The target is a DUF4332 domain-containing protein from Geminocystaceae, possibly just one domain of it: MTRFVIKIENLPGISNQDIQILNNAKIFTNLDLLNQGYEKNKRILLAQKISINIRQLSKWIALADLAGVKSVNSQYCGLLLHAGIASLESLSQAKAPSLQRQILRLQVATLKRRDLCPSVSLIQQWITEAQKLVRL

The starting design is a 92-residue minibinder: HRPRRLFSDDEQLELEFFYFIEHAEKQFEGKSPEERRERYKEEFRLYVEVFFGGASREEKRRRFQIFISVLEEEGNYEALEAVEEVMEEVLQ

Computed backbone of the complex, before any changes:
């Protein structure tokens, strides 16, 4: 099993200006971003090089990592980050019913979008796929 | 062979909190300063309810201190005032 690849323009919430900044640094996909930012020291250097706040860059890197799970991809990586999952390792350790309840509580309280809560079976698929990627 | 972690435990807390606040404040961006202050407190109370379950008093204090540091570094003083108020409520 290999990481699913997305273009960085598909990261949730990324602006056209930020896409151009990343492209100018030879970052075109989630894998490019992870390759340049998987270590803290590399993230600090990259953030300085492209003049981006380190927390903003870390957000994109977390989304890039999560989007590498095919059943998550760009559609669900933002939801997972909102629910407190910032990496494949964290996702691989989650329990699907517990994660679903957390997502539901946040969506009902903040977004009032009950119909957007993923099923437990879909969330289990996310977790299972993340576990396979982490073991590699 | 232990897998390499993308973020340390503290980095993950900082990032998750940063994303939560960034996401939440968009929902009240156009409100008056007084309304925004109340919305920040509401969001932080929710955050504590969802994520601090089972944590000891000392662990809660540690996490609040991390959140305060994040908000100070970002210069988000509106959110900072709200976090400090909620911290006093939670830690009494």
């Amino acid at each position: 099993m290999t990481r699913f690849v997305i273009k960085i323009e598909n990261l949730p919430g990324i602006s056209n200006q930020d896409i151009q900044i990343l492209n100018n640094a030879k970052i075109f996909t989630n894998l490019d971003l992870l390759n340049q930012g998987y270590e803290k020291n590399k993230r600090i250097l990259l953030a300085q090089k492209i003049s981006i706040n380190i927390r903003q860059l870390s957000k994109w890197i977390a989304l890039a990592d999560l989007a590498g799970v095919k059943s998550v991809n760009s559609q669900y990586c933002g939801l997972l980050l909102h629910a407190g999952i910032a990496s494949l390792e964290s996702l691989s350790q989650a329990k699907a019913p517990s994660l679903q309840r957390q997502i539901l509580r946040l969506q009902v309280a903040t977004l009032k979008r009950r119909d957007l809560c993923p099923s437990v079976s879909l969330i289990q698929q996310w977790i299972t796929e993340a576990q396979k990627l982490v073991r590699l | 062979h232990r897998p390499r972690r993308l973020f340390s435990d503290d980095e993950q807390l900082e990032l998750e909190f940063f994303y939560f606040i960034e996401h939440a404040e968009k929902q009240f961006e156009g409100k008056s300063p007084e309304e925004r202050r109340e919305r920040y407190k509401e969001e932080f109370r929710l955050y504590v309810e969802v994520f601090f379950g089972g944590a000891s008093r000392e662990e809660k204090r540690r996490r609040f201190q991390i959140f305060i540091s994040v908000l100070e570094e970002e210069g988000n003083y509106e959110a900072l005032e709200a976090v400090e108020e909620v911290m006093e409520e939670v830690l009494q």

The site is mostly helical, mixing basic residues (Arg43, Arg55, Lys59, Arg105) with nonpolar ones (Ile61, Ala62, Leu81, Leu106) and a loop from Gly84 to Ser87. The binder meets it with an N-terminal loop and three helices. All structures and outcomes here are computed, not measured, with each effect inferred by comparing predicted interfaces. Each variant is built on, and judged against, the best so far: the working design.

## Variant 1: L6F

The predicted change in binding for L6F is a decrease. In the binder's loop, Leu6 rests against the target's Tyr38, Ile61 and Asp65. Phenylalanine reaches the target's Arg3 and Leu34 but leaves Ile61, and the pose shifts, suggesting the ring fits less well.

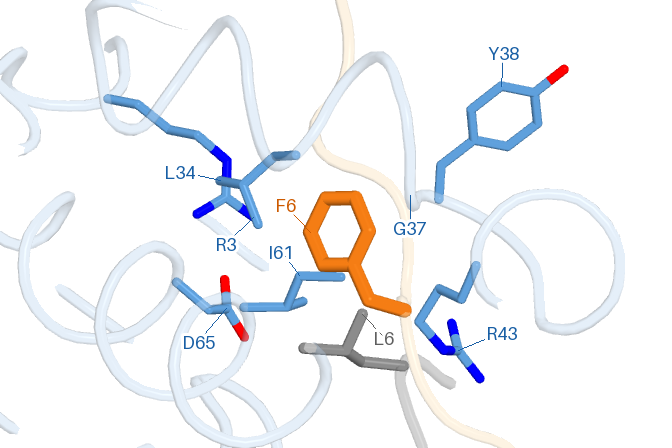
L6F near target Tyr38, Ile61 and Asp65, with the old side chain gray, the new one orange and target residues blue. Dashes in these pictures mark polar contacts in a single prediction; the text goes by what most predictions agree on, which may be fewer bonds.

## Variant 2: L6V and E22Y

L6V with E22Y leaves the modelled hold on the target far looser, with no reliable placement of the binder. Valine shortens the loop side chain, while tyrosine removes helix 1's salt bridge to the target's Lys59. Either could be responsible.

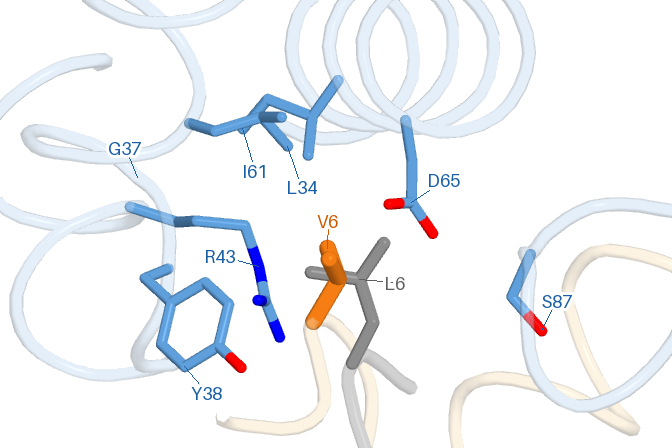
L6V near target Tyr38, Ile61 and Asp65.

## Variant 3: E11D and E22T

Carrying E11D and E22T, the binder is expected to attach less firmly. In helix 1, the shorter Asp11 pairs with the target's Lys40 instead of Arg43, and Thr22 gives up the bridge to Lys59. The pose also moves, so the cause is uncertain.

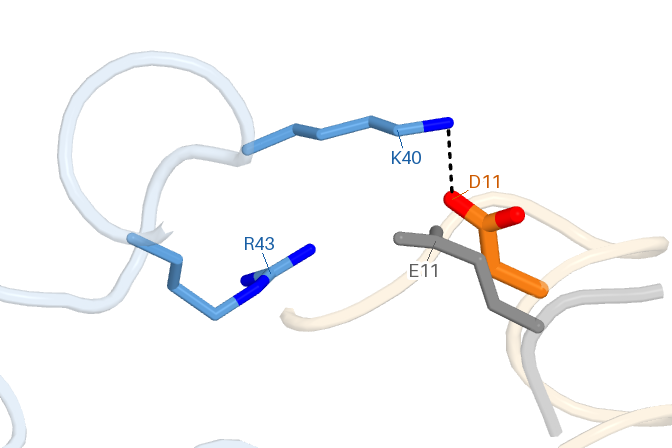
E11D beside target Lys40 and Arg43.

## Variant 4: F7Y and L15F

If F7Y and L15F are made, the binder is predicted to bind far worse, and its position becomes uncertain. Phe7 lies against the target's Arg43, Ser58, Ala62 and Ala86, and Leu15 against Ser58 and Lys59. Both substitutions add bulk, which may crowd this patch.

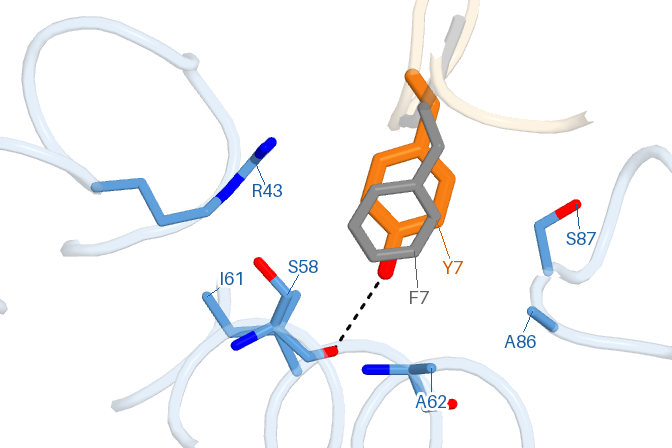
F7Y near target Ser58, Ala62 and Ala86.

## Variant 5: S8K

With S8K, predicted affinity increases. Neither side chain at this loop position touches the target steadily. The pose shifts, and the binder's Arg4 gains a backbone hydrogen bond to the target's Tyr38, but other contacts are lost, so the explanation is unclear. S8K joins the working design.

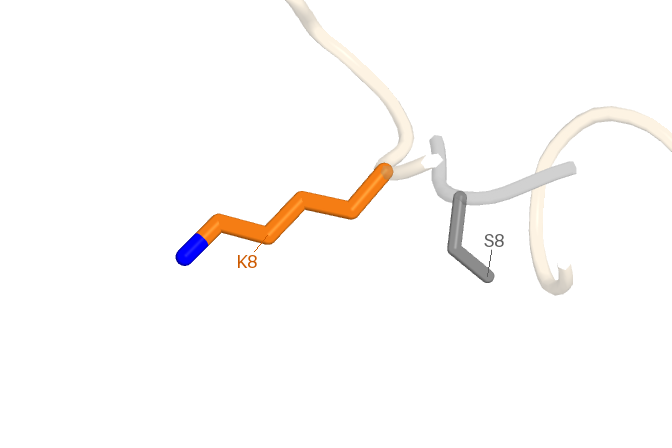
S8K, with no target residue close enough to draw.

## Variant 6: Y19R and E73M

For Y19R with E73M, computed binding drops sharply, and no dependable pose emerges. Tyr19 in helix 1 lies against the target's Lys59 and Leu81, while Glu73 in helix 3 pairs with Arg55. Adding a positive charge and removing a negative one plausibly suits this basic surface poorly.

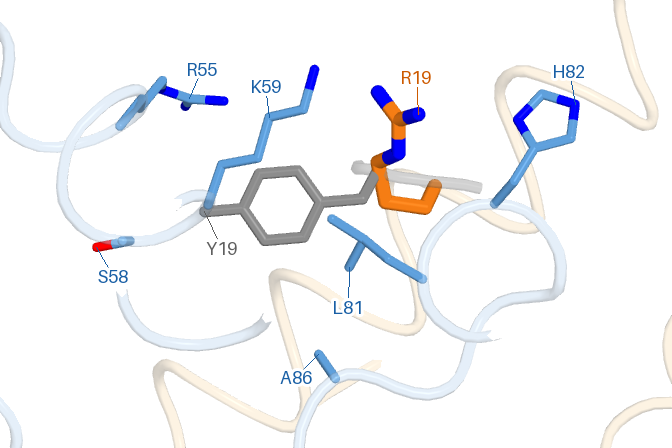
Y19R near target Arg55, Lys59 and Leu81.

## Variant 7: F18Y and V50I

F18Y with V50I leaves the predicted hold about as it was. In helix 1, Tyr18 lies against the target's Arg55 just as phenylalanine does. In helix 2, Ile50 trades the target's Ser98 and Gln102 for Leu106 as the pose shifts. Neither is kept.

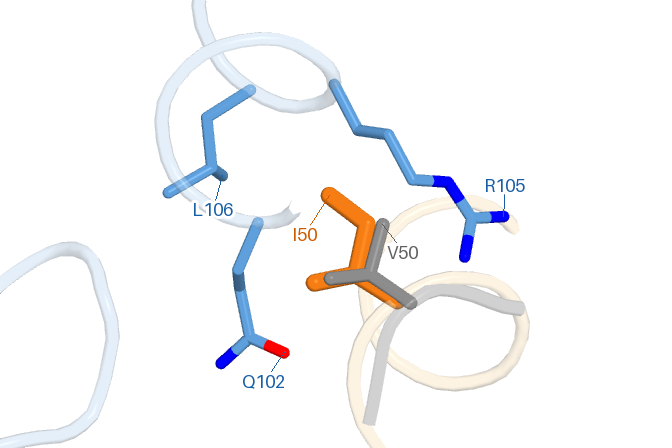
V50I near target Gln102 and Leu106, with the old binder laid onto the new pose.

## Variant 8: L46V and E73D

Carrying L46V and E73D, the binder should attach more firmly, according to the prediction. Val46 in helix 2 keeps the target's Arg105 but leaves Gln102, and Asp73 no longer pairs steadily with Arg55. These losses do not explain the gain, and neither substitution can be credited alone. Both enter the working design.

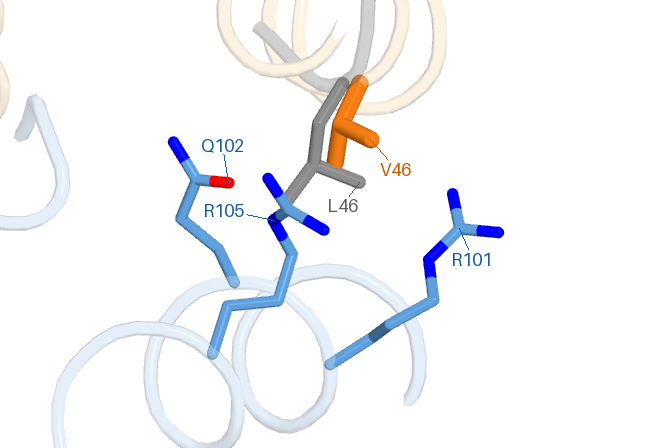
L46V near target Gln102 and Arg105.

## Variant 9: L6V and V50M

With L6V and V50M made, the modelled binder binds far worse. Val6 keeps most of leucine's partners but loses the target's Leu34, and Met50 moves from Ser98 to Leu99 and Gln102. The binder's Glu42 and Glu49 also lose salt bridges to the target's Arg105 and Arg101, which may contribute.

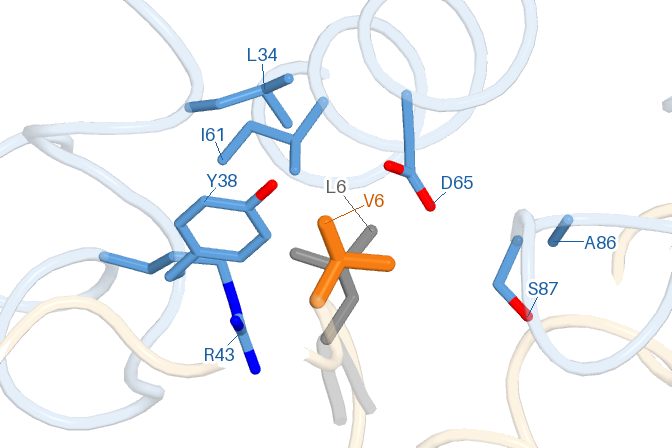
L6V near target Leu34, Tyr38 and Ile61.

## Variant 10: F7L and F20R

Given F7L and F20R, expected affinity falls steeply. In helix 1, Arg20 hydrogen-bonds to the target's His82, which Phe20 only grazes. However, Leu7 makes no steady contact, and the binder's Leu6 slips off the target's Ile61 and Asp65. The loop's lost grip may outweigh the new bonding.

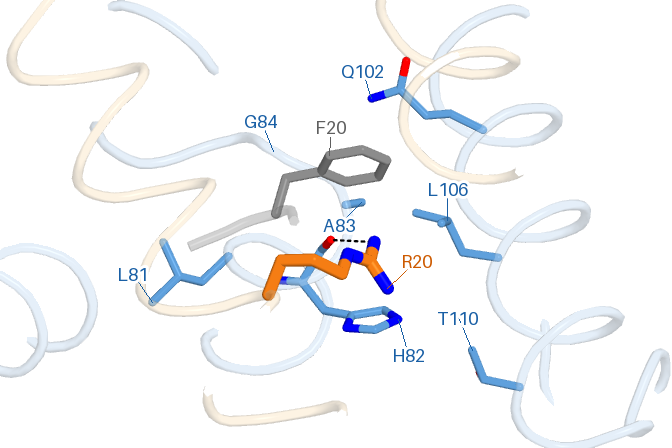
F20R near target His82 and Gly84.

## Variant 11: E16A

The computed change in binding for E16A is essentially none. Glu16 in helix 1 hydrogen-bonds to the target's Ala86 backbone and Ser90, whereas alanine simply sits against Gly84. The binder's Gln12 gains bonds to the Gly84 and Ala86 backbone, perhaps compensating. The working design stays unchanged.

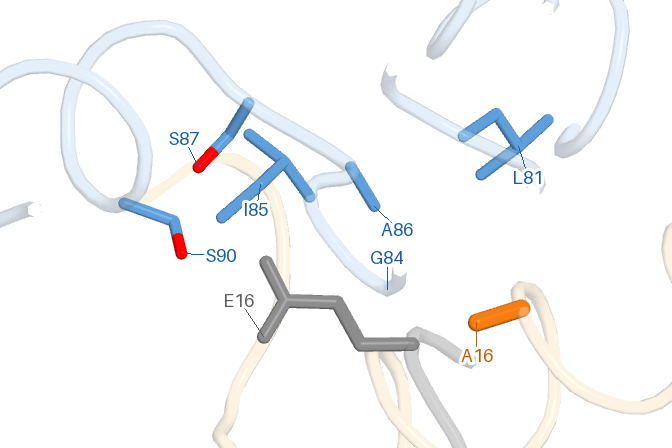
E16A beside target Gly84, Ala86 and Ser90.

## Variant 12: V50I

V50I alone leaves the modelled hold much the same. The slightly larger side chain touches the target's Gln102 instead of Ser98, apparently an even exchange, and is not kept.

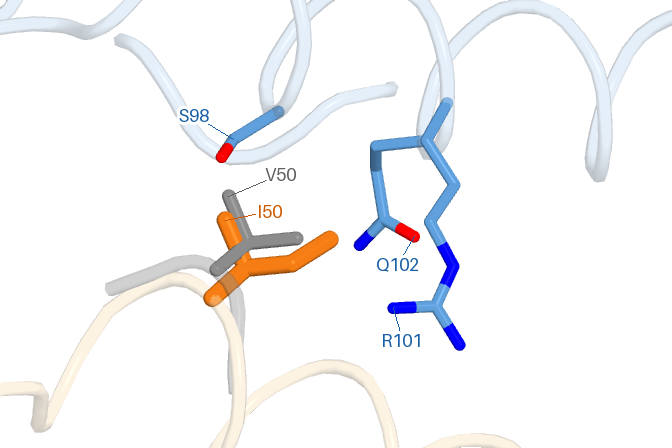
V50I near target Ser98 and Gln102.

## Variant 13: P3E and F20I

Carrying P3E and F20I, the binder is predicted to attach far less firmly. Its loop loses a light touch on the target's Tyr38, Ile20 brushes only Gly84, and its Glu43 stops pairing with the target's Arg105. Losing proline's rigidity or the ring's breadth could matter more than these contacts suggest.

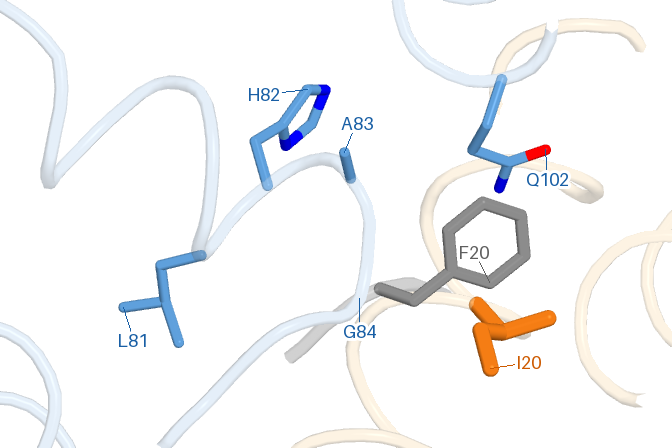
F20I near target His82 and Gly84.

## Variant 14: H23V and F51N

If H23V and F51N are made, the prediction is that the binder binds worse. Val23 in helix 1 still meets the target's His82. In helix 2, Asn51 hydrogen-bonds to the target's Gln102 but abandons Gly84 and Ile85, possibly a poor trade for aromatic packing.

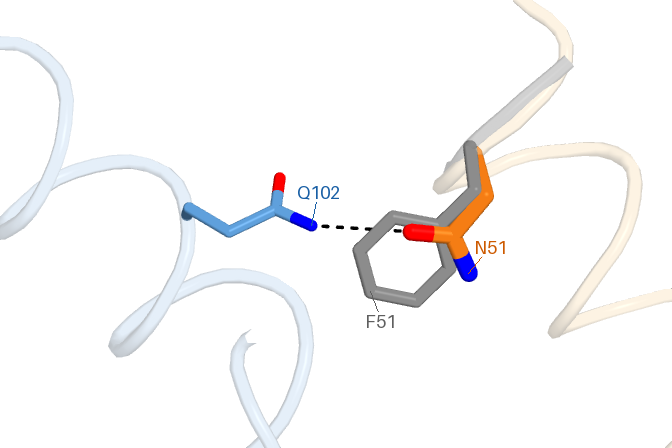
F51N beside target Gln102, with the old binder laid onto the new pose.

## Variant 15: E22Q

With E22Q, computed affinity plunges, and the binder finds no convincing pose. Glutamine keeps glutamate's size but lacks the charge that pairs with the target's Lys59. That salt bridge therefore looks important, consistent with the losses in variants carrying E22Y and E22T.

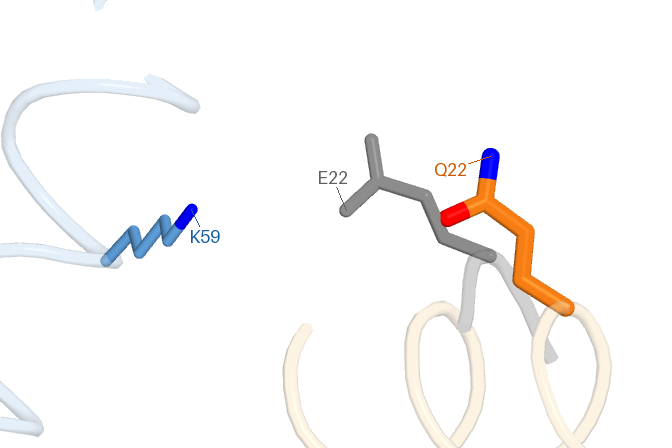
E22Q beside target Lys59.

## Variant 16: E16A and E43M

The predicted change in binding for E16A with E43M is an increase. Ala16 again sits against the target's Gly84, while Met43 in helix 2 exchanges a salt bridge with Arg105 for packing against Thr110. Since E16A alone is neutral, the gain likely comes from methionine, perhaps helped by Ala16. Both join the working design.

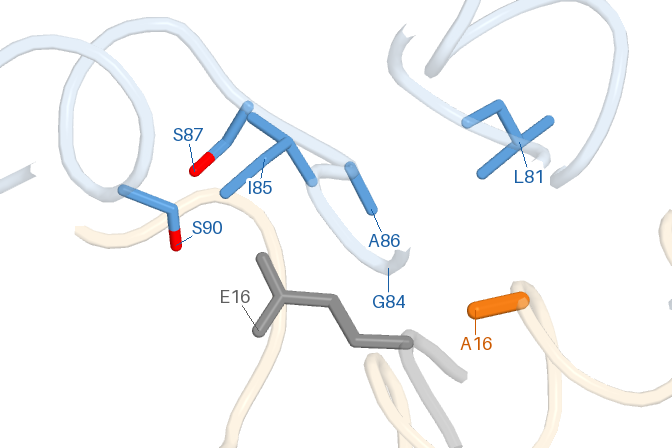
E16A near target Gly84, Ile85 and Ala86.

## Variant 17: L13A and V50I

L13A with V50I leaves the expected hold looser. Position 13 in helix 1 has no steady target contact, and Ile50 keeps valine's partners, yet the binder's Val46 and Tyr47 lose the target's Arg105 and Leu106. V50I is neutral in an earlier background, so L13A may be acting indirectly.

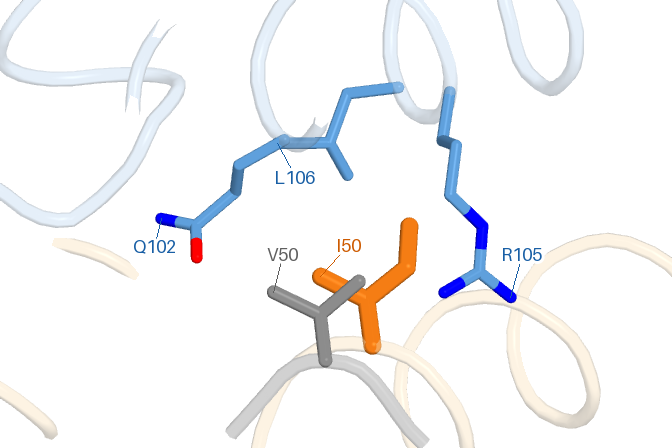
V50I near target Gln102, Arg105 and Leu106.

## Variant 18: Q12E and V50I

Carrying Q12E and V50I, the binder attaches with about equal predicted firmness. In helix 1, Glu12 keeps hydrogen bonds to the target's Ala86 and Ser90 but loses the one to Gly84, probably because it lacks glutamine's donor group. Ile50's partners are unchanged. Neither is kept.

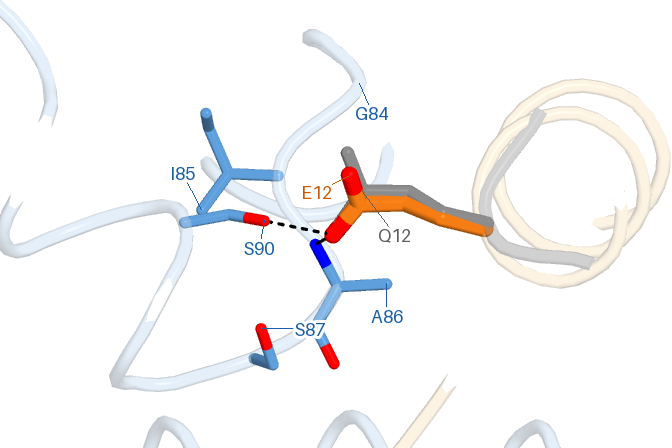
Q12E near target Gly84, Ala86 and Ser90.

## What this target favors

The best design is variant 16, which carries S8K, E16A, E43M, L46V and E73D and is predicted to bind far better than the start: HRPRRLFKDDEQLELAFFYFIEHAEKQFEGKSPEERRERYKEMFRVYVEVFFGGASREEKRRRFQIFISVLEDEGNYEALEAVEEVMEEVLQ

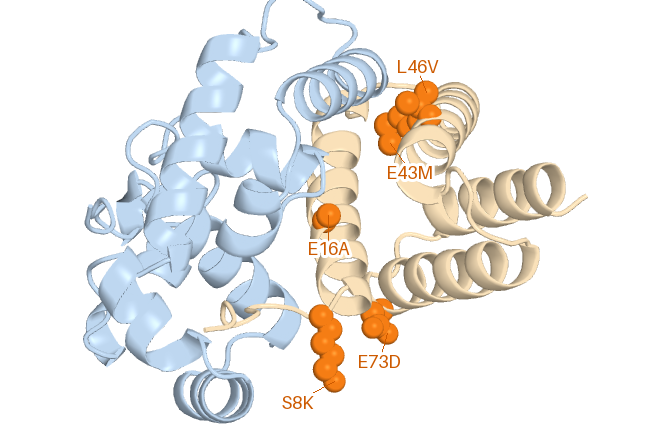
The final complex, with the target pale blue, the binder pale orange and side chains that differ from the start as orange spheres.

The predictions favor acidic side chains facing the target's Lys59 and Arg55. The clearest case is the binder's Glu22, opposite Lys59, where even glutamine is costly. The binder's Glu14, Asp73 and Glu74 pair with Arg55 in the final model.

They also favor well-fitted nonpolar packing. In the binder's loop, Leu6 covers the target's Tyr38 and Ile61, and Phe7 covers Ala62 and Ala86. Further along, the binder's Leu15, Tyr19, Phe20 and Phe51 span the surface from Ser58 to Leu106, and Met43 meets Thr110. Binder position 16 tolerates alanine, and position 50 accepts valine or isoleucine.

The models argue against removing the charge at binder position 22 or enlarging Leu6 to phenylalanine. Replacing Phe7, Leu15, Tyr19, Phe20 or Phe51 also looks risky, though that evidence comes entirely from paired substitutions.